The target was a bacterial DUF86 domain-containing protein: MKRLEKALQILHQSGKIGLKELTGNDVLLSAVERNFQVAIECILDIGNHIIAEKGFESPDDNEDIIRILGDEGVLPPDFAGSIKGMAGFRNILVHGYTKVDYELLYDYLARRLNDLREFAGHISAYLDKEGYK

The starting design was an antibody Fv with a heavy and a light chain: VH: EVQLQESGPSLVKPSQTLSLTCSVTGDSVTSNDWSWIRKFPGNKLEYMGYIYRNGDTQYHPSLKSRISITRDTSKNQYYLQLNSVTTEDTATYYCARSRGRYWGQGTSVTVSS VL: DIVLTQSPATLSVTPGDSVSLSCRASQSIGDHLHWYQQKSHESPRLLIKYADELLSGIPSRFSGSGSGTDFTLSINSVETEDFGMYFCQQKVYGQRTFGGGTKLEIK

Predicted complex (target, then binder):
């Protein structure tokens, strides 16, 4: 959770940056991508931990982690379905953009950041309900 | 390869307990979740319940008062026990690994006097 | 309780026809809907998981769509080996239920 909160804080600050300021700033773009990767890794790690501790169905891949959390009610099924593909997203930002379409990146930043926050909210509510601590 | 095989009686009298065994090869009963499903005459499927790899169980609400699913890690088997059967429990019974990829061949059980 | 309602109950077709089978959930289940095929004297076979993901080894003439409460299994150009029973299944909210099934039979 601590690493996830740090990554979300950095992504939140990046979301306040205008499209022009992102354009042509390779250091800032790399930092945004890195924190996205960290946040997604944290989400998957937390999900894996819950699955193992509760003895839920073992995932075949990272996408299954989110699906199983939806099956078991840790996440609402509608939300779990709406973030389909998030587990595979973490390496897209730089690879597909040699002359980067920063409007696509800004759009991803806004939408994906909201998804990450909602995920964290559902996980926090689940952990409180199950009495962790 | 993962294989599942059901075994048990093909005929059970009303009010008795139906007991079935699923023998698992190619996987461990503690490494996955395992299910019992039945198919009634008329081609209706019912998911009866399952056992999680941590040993917890979850049952269909209509069966909760008379069903038990257990396992034996030393024999690599898991079991169905259905108490107080009636003719309405006549069905083909399947064991399956959760996620639906591996099923036993099924065993036909008739409940009759 | 989540109820899955399949329609039609029986569908009679000639090989080569394209068909669609319906499954409706009594409440939203996102994309957490799975499709099984069961031929005579065989165990059920998972065809599609999570509404639209075709399992490895399943012919590409099978496809799935839908989300929320309305789901469709489509078979483009039915082949003779496709006749049998088709079931939808869900496993959300601590419940695991099957639909009533659709029988696909030769006309």
């Amino acid at each position: 959770m601590k690493r996830l909160e740090k990554a979300l804080q950095i992504l939140h600050q990046s979301g306040k940056i205008g499209l022009k300021e992102l354009t042509g700033n390779d250091v800032l773009l790399s930092a945004v991508e890195r924190n996205f990767q960290v946040a997604i890794e944290c989400i998957l790690d937390i999900g894996n931990h819950i699955i193992a501790e509760k003895g839920f169905e073992s995932p075949d891949d990272n996408e299954d982690i989110i699906r199983i959390l939806g099956d078991e009610g840790v996440l609402p099924p509608d939300f779990a379905g709406s973030i389909k593909g998030m587990a595979g997203f973490r390496n897209i930002l730089v690879h597909g953009y040699t002359k980067v379409d920063y409007e696509l990146l800004y759009d991803y930043l806004a939408r994906r950041l909201n998804d990450l926050r909602e995920f964290a909210g559902h996980i926090s509510a689940y952990l409180d309900k199950e009495g962790y601590k | 390869e993962v294989q599942l095989q059901e075994s048990g009686p093909s005929l059970v009298k009303p009010s008795q307990t139906l007991s079935l065994t699923c023998s698992v090869t190619g996987d461990s009963v503690t490494s996955n979740d395992w299910s019992w499903i039945r198919k009634f005459p008329g081609n209706k499927l019912e998911y009866m319940g399952y056992i999680y790899r941590n040993g917890d169980t979850q049952y269909h609400p209509s069966l909760k008062s008379r069903i038990s699913i257990t396992r034996d890690t030393s024999k690599n088997q898991y079991y169905l026990q259905l108490n107080s059967v009636t003719t309405e429990d006549t069905a083909t019974y399947y064991c399956a690994r959760s996620r639906g990829r591996y099923w036993g061949q099924g065993t036909s059980v008739t409940v009759s006097s | 309780d989540i109820v899955l309602t399949q329609s039609p109950a029986t569908l009679s077709v000639t090989p080569g026809d394209s068909v669609s089978l319906s499954c409706r959930a009594s409440q939203s289940i996102g994309d957490h809907l799975h499709w099984y095929q069961q031929k005579s004297h065989e165990s059920p076979r998972l065809l599609i998981k999570y509404a639209d993901e075709l399992l490895s080894g399943i012919p590409s003439r099978f496809s799935g769509s839908g989300s929320g409460t309305d789901f469709t299994l489509s078979i483009n150009s039915v082949e003779t080996e496709d006749f049998g029973m088709y079931f939808c299944q869900q496993k959300v909210y601590g419940q695991r239920t099957f639909g009533g099934g659709t029988k696909l039979e030769i006309k």

The site was a largely acidic patch of the target. The heavy chain faced a loop from G55 to D60, including E57, and reached D64 and E72 on the following helix. The light chain covered R67, G70 and D71 on that helix, along with P77, D78 and K84 beyond it. Residues are numbered sequentially along each chain, and those labelled heavy or light belong to the binder. Nothing was measured in a lab: every structure and every effect described here was computed.

The first variant was light Y50->F, in CDR-L2. The tyrosine lay against target R67 and hydrogen-bonded to D71. Of the two, the starting design was by far the better predicted binder, and it served as the working design. The variant could not be placed reliably on the target. Phenylalanine keeps the ring and lacks only the hydroxyl, so the bond to D71 was probably important.

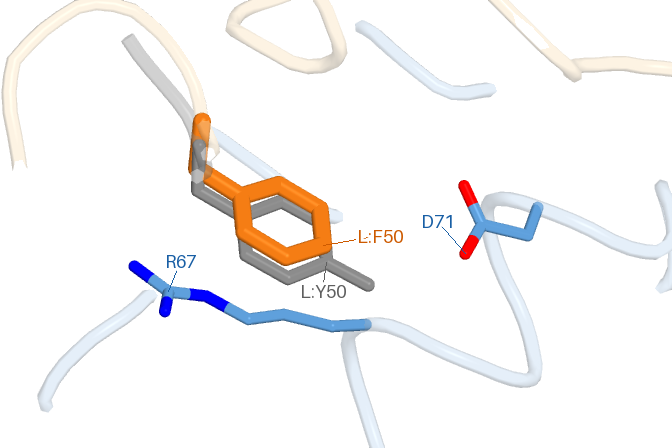
Light Y50->F beside target R67 and D71, with the old side chain gray, the new one orange and target residues blue. These views use one predicted model apiece and draw its polar contacts as dashes; the description keeps to bonds found in a majority of the models.

Heavy R99->S changed a CDR-H3 arginine that formed salt bridges with target E57, D60 and D64, and also met E57 through packing and a backbone hydrogen bond. Predicted affinity sank far below that of the working design. No dependable complex emerged. A short, neutral serine presumably could neither reach nor compensate that cluster of carboxylates.

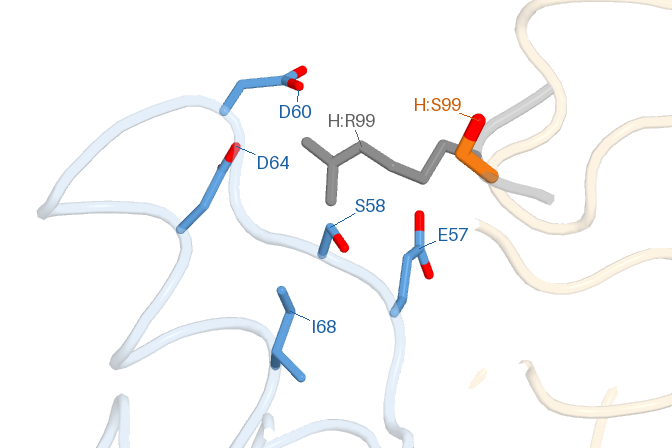
Heavy R99->S, overlaid on the working design's pose, with target E57, S58, D60, D64 and I68.

In CDR-L1, light D31->S replaced an aspartate paired with target K84. Computed affinity afterwards stood below that of the working design. The binding geometry became uncertain, and the missing charge pair was a likely cause.

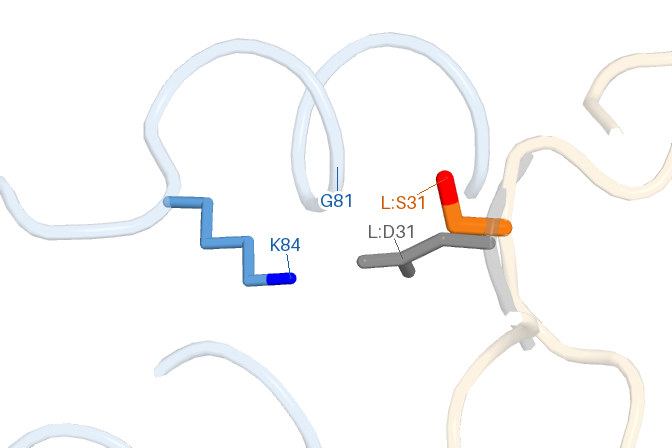
Light D31->S near target G81 and K84.

Light Q95->M altered a CDR-L3 residue with no consistent contact to the target. With methionine in place, the binder was expected to bind about as well as before, and the substitution was not kept. Methionine made no lasting contact either. Elsewhere, heavy S98 settled against target E57 while heavy R53 drew away from S58. A side chain outside the contact surface apparently had little to gain or lose.

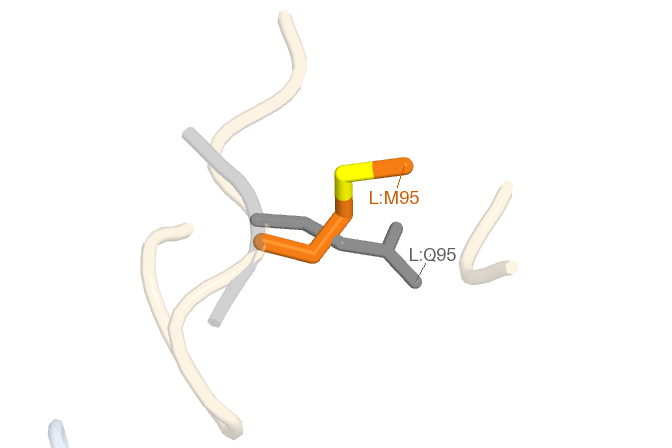
Light Q95->M, with no target residue near enough to be drawn.

Light H32->L came next, in CDR-L1. The histidine nestled among target R67, G70, D71 and P77 and hydrogen-bonded to D71. The substitution seemed to hurt predicted binding severely. It left no trustworthy pose to inspect, but branched, nonpolar leucine offers neither a flat ring nor a hydrogen-bonding side chain, and this spot may have needed both.

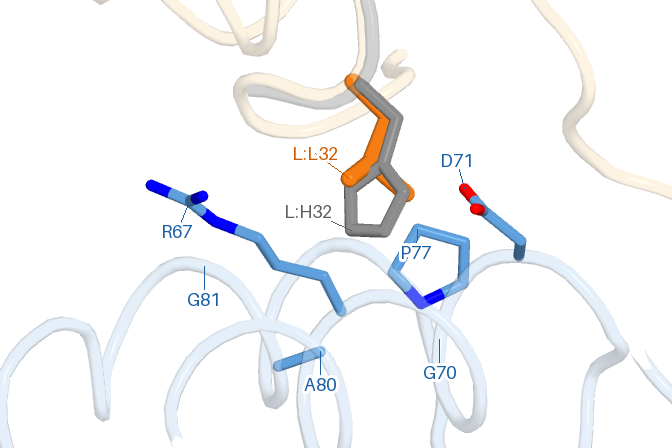
Light H32->L, overlaid on the working design's pose, with target R67, G70, D71, P77, A80 and G81.

Light G30->H added a side chain in the same loop, where the glycine backbone hydrogen-bonded to target D78. Set against the working design, the variant was a much weaker binder in the prediction. Its position on the target was unresolved. Glycine permits close approach and unusual backbone angles, and histidine could have compromised either.

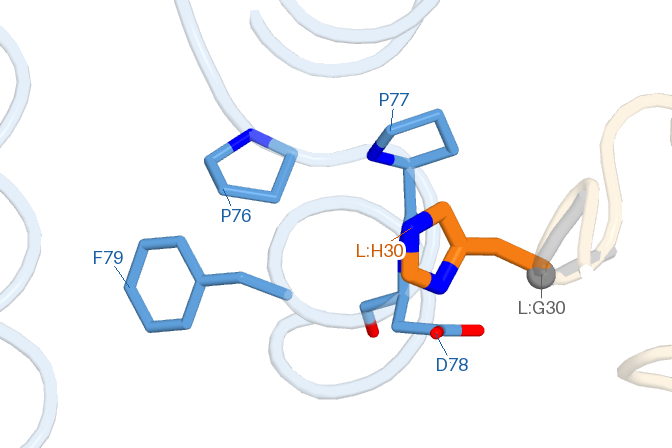
Light G30->H, overlaid on the working design's pose, with target P76, P77, D78 and F79.

Heavy Y52->H changed a CDR-H2 tyrosine that rested on target F56 and hydrogen-bonded to E72. Between this variant and the working design, the prediction favored the working design. The new contacts could not be established. Histidine can donate a hydrogen bond, but it is shorter than tyrosine and may have struggled to span the distance to E72.

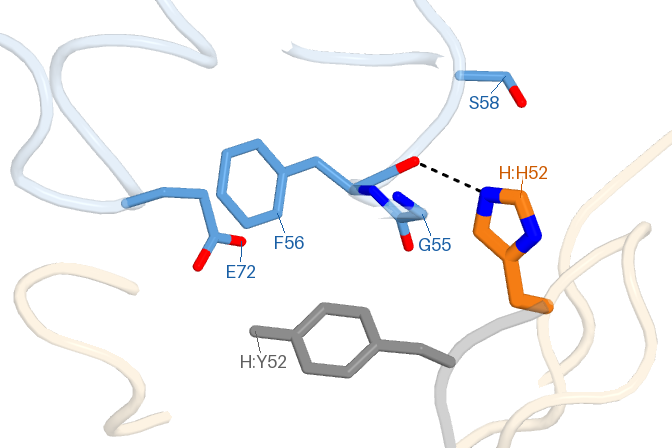
Heavy Y52->H with target G55, F56, S58 and E72.

Light G30->I returned to the glycine whose backbone met target D78, this time with a branched hydrophobic residue. Modelled affinity fell far below that of the working design, and no convincing arrangement was found. Two chemically different side chains had now given the same result, which suggested a limit set by space or backbone shape.

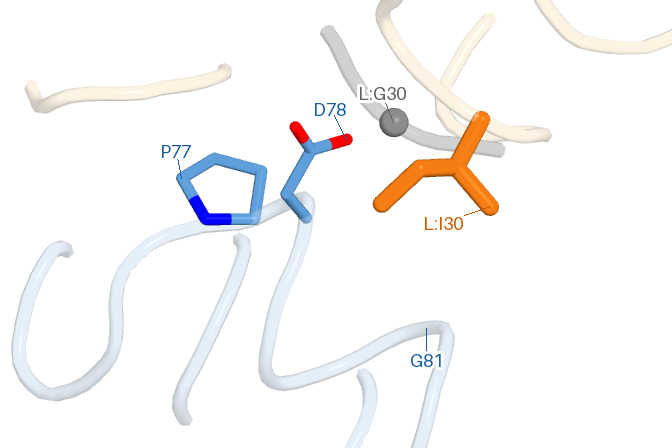
Light G30->I next to target P77, D78 and G81.

Light E53->Y replaced a CDR-L2 glutamate that formed a salt bridge with target R67. Expected affinity ended up lower than in the working design. The docking was uncertain. Tyrosine can stack against arginine, but any such contact apparently did not make up for the lost negative charge.

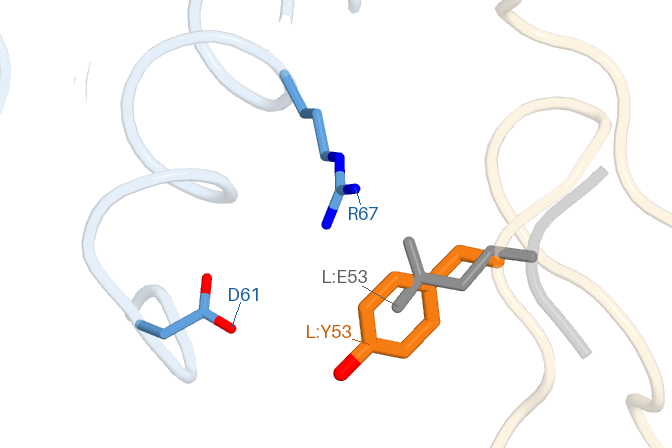
Light E53->Y with target D61 and R67.

Heavy R53->L altered a CDR-H2 arginine that ran along target G55, E57 and S58, hydrogen-bonding to S58 and the backbone of F56. With leucine in place, the binder was predicted to bind less well. No settled pose resulted. Leucine retains some packing surface, but its side chain has no donors for the loop's exposed oxygens, which plausibly explained the decline.

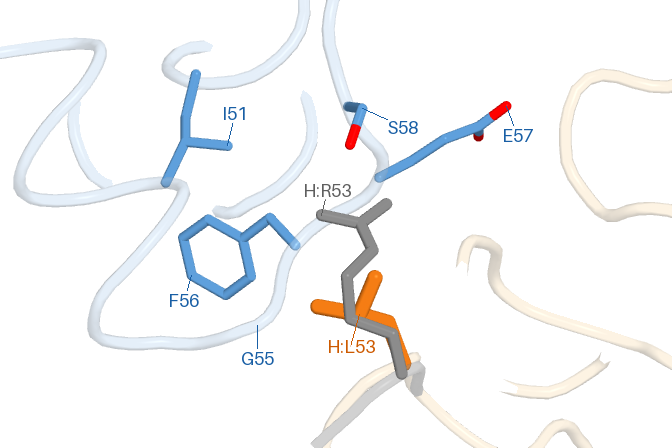
Heavy R53->L with target I51, G55, F56, E57 and S58.

Light Y50->R revisited the tyrosine that touched target R67 and hydrogen-bonded to D71. In the model, it appeared to do great harm to binding, and the complex was poorly defined. Arginine could in principle pair with D71, but it would also bring positive charge up against R67. Taken with the phenylalanine variant, this suggested that the position needed a neutral ring and a hydroxyl together.

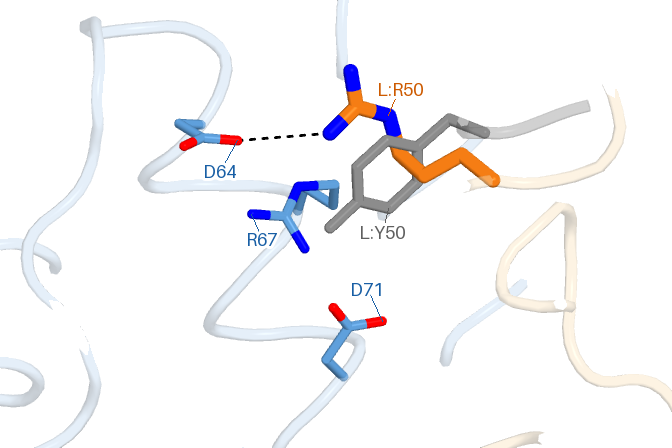
Light Y50->R with target D64, R67 and D71.

Light K91->E reversed the charge of a CDR-L3 lysine that formed a salt bridge with target E57 and lay against D71. Compared with the working design, the variant was a far weaker predicted binder. Its contacts could not be read with confidence, but a carboxylate between two acidic residues would likely be repelled by both.

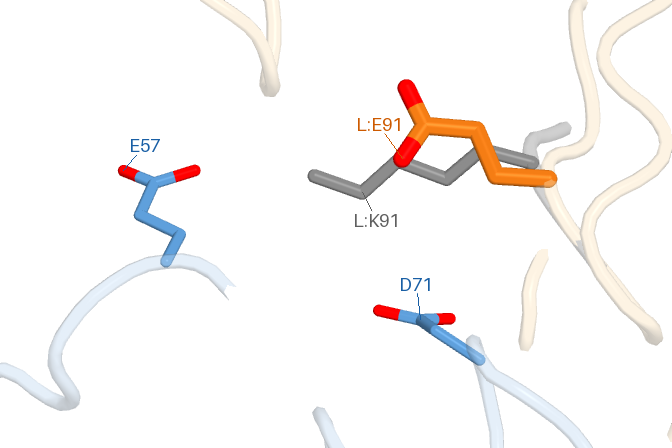
Light K91->E with target E57 and D71.

Heavy D33->P changed a CDR-H1 aspartate that packed against target E57 and hydrogen-bonded to its backbone, with the two negative charges close together. Of the two designs, the variant was the better predicted binder, and it became the working design. Proline kept the packing while shedding both the hydrogen bond and the like charge. Heavy Y52 gained contact with target G55, heavy N54 bonded to the backbone of E53, and light G94 formed a backbone hydrogen bond with D71, although heavy R53 lost its packing on E57. Relief of repulsion probably outweighed the lost bond, and proline's rigidity may also have helped.

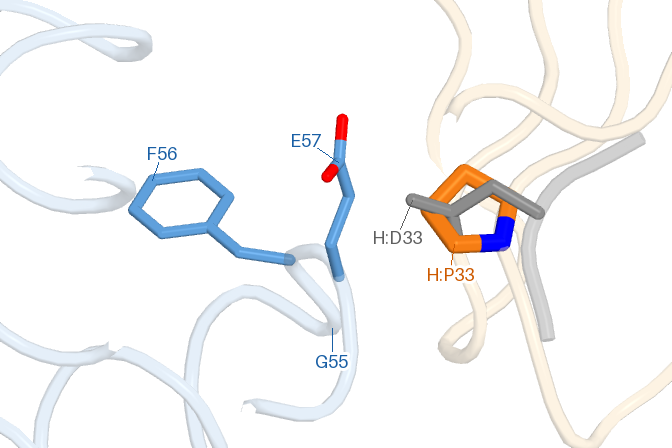
Heavy D33->P with target G55, F56 and E57.

On that background, light V92->L enlarged a CDR-L3 valine that sat against target P77. Computed affinity dropped far below that of the working design. Leucine still touched P77, but other contacts shifted. Heavy R99 lost its salt bridge to target D60, heavy N54 its bond to E53, and light H32 its packing on R67. In exchange, heavy R99 made a backbone hydrogen bond to E57, light D31 paired with R67, and light Y93 touched G73. The longer side chain may have nudged the whole Fv into a less favorable seat.

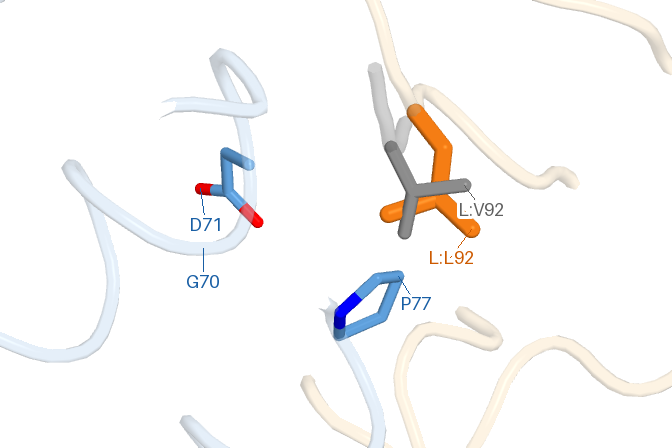
Light V92->L with target G70, D71 and P77.

Light V92->S put a smaller, polar residue in place of the same valine beside target P77. Predicted affinity now stood above that of the working design, and serine was carried forward together with heavy P33. It still touched P77, and no other contact changed, so the contacts alone did not explain the gain. Read alongside the leucine variant, the result hinted that room here was limited.

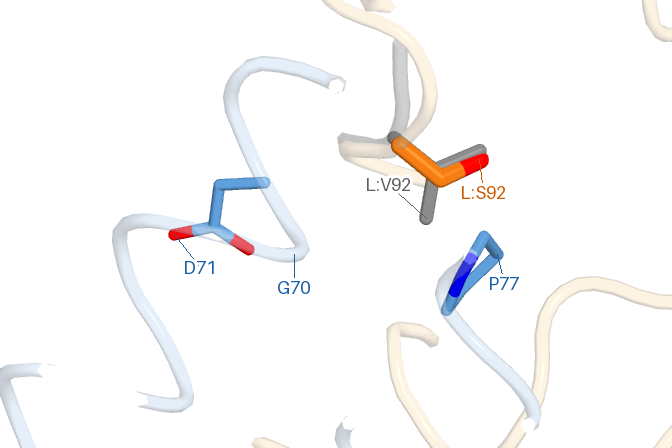
Light V92->S with target G70, D71 and P77.

Heavy Y52->F removed the hydroxyl from a tyrosine that by then lay against target G55, F56 and E72 and hydrogen-bonded to E72. With this substitution, the binder was expected to bind much more weakly, and the working design was retained. No reliable pose remained. Since the ring was preserved, the loss pointed to the bond with E72, consistent with the idea that histidine had been too short to make it well.

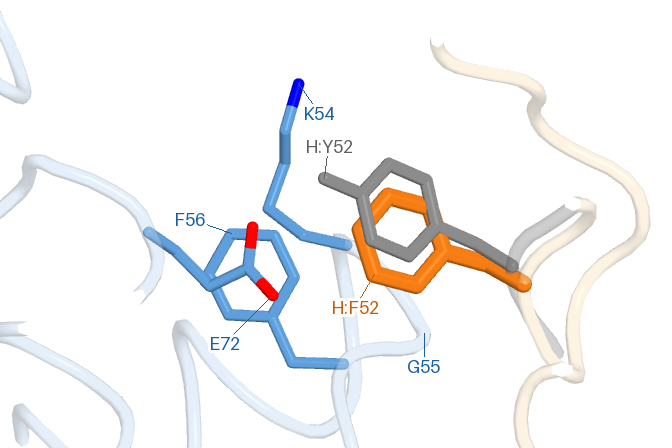
Heavy Y52->F, overlaid on the working design's pose, with target K54, G55, F56 and E72.

The best design overall carried heavy D33->P and light V92->S. It had a confidently modelled interface and was predicted to bind far better than the starting design: VH: EVQLQESGPSLVKPSQTLSLTCSVTGDSVTSNPWSWIRKFPGNKLEYMGYIYRNGDTQYHPSLKSRISITRDTSKNQYYLQLNSVTTEDTATYYCARSRGRYWGQGTSVTVSS VL: DIVLTQSPATLSVTPGDSVSLSCRASQSIGDHLHWYQQKSHESPRLLIKYADELLSGIPSRFSGSGSGTDFTLSINSVETEDFGMYFCQQKSYGQRTFGGGTKLEIK

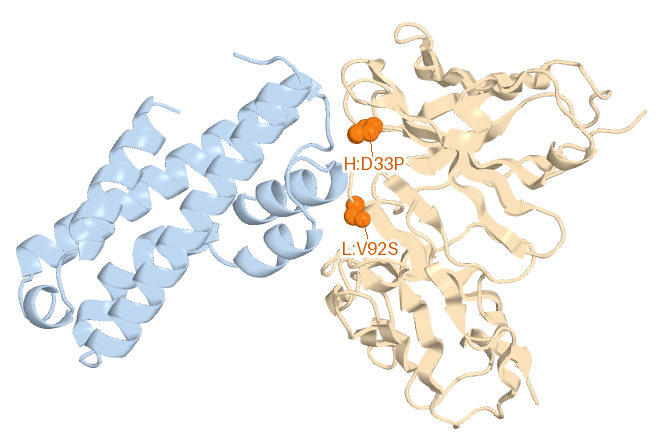
The final complex, with the target pale blue, the binder pale orange and the side chains that differ from the start as orange spheres.

Taken together, the predictions favored a binder that met this target's carboxylates with well-placed hydrogen-bond donors and positive charge. Tyrosine was preferred at light 50 for target D71 and at heavy 52 for E72, with histidine at light 32 giving D71 a second partner. Arginine suited heavy 99, facing E57 and D64, and heavy 53, along the G55 to S58 loop, while lysine suited light 91 beside D71. Acidic residues were favored opposite the target's basic ones: glutamate at light 53 for R67 and aspartate at light 31 near K84, although the latter salt bridge was absent from the final model.

Small residues did best near target P77 and D78, namely serine at light 92 and glycine at light 30, and neutral proline was preferred to aspartate at heavy 33. The predictions argued against placing negative charge next to E57, putting arginine against R67, stripping the hydroxyl from either key tyrosine, or adding bulk beside P77 and D78.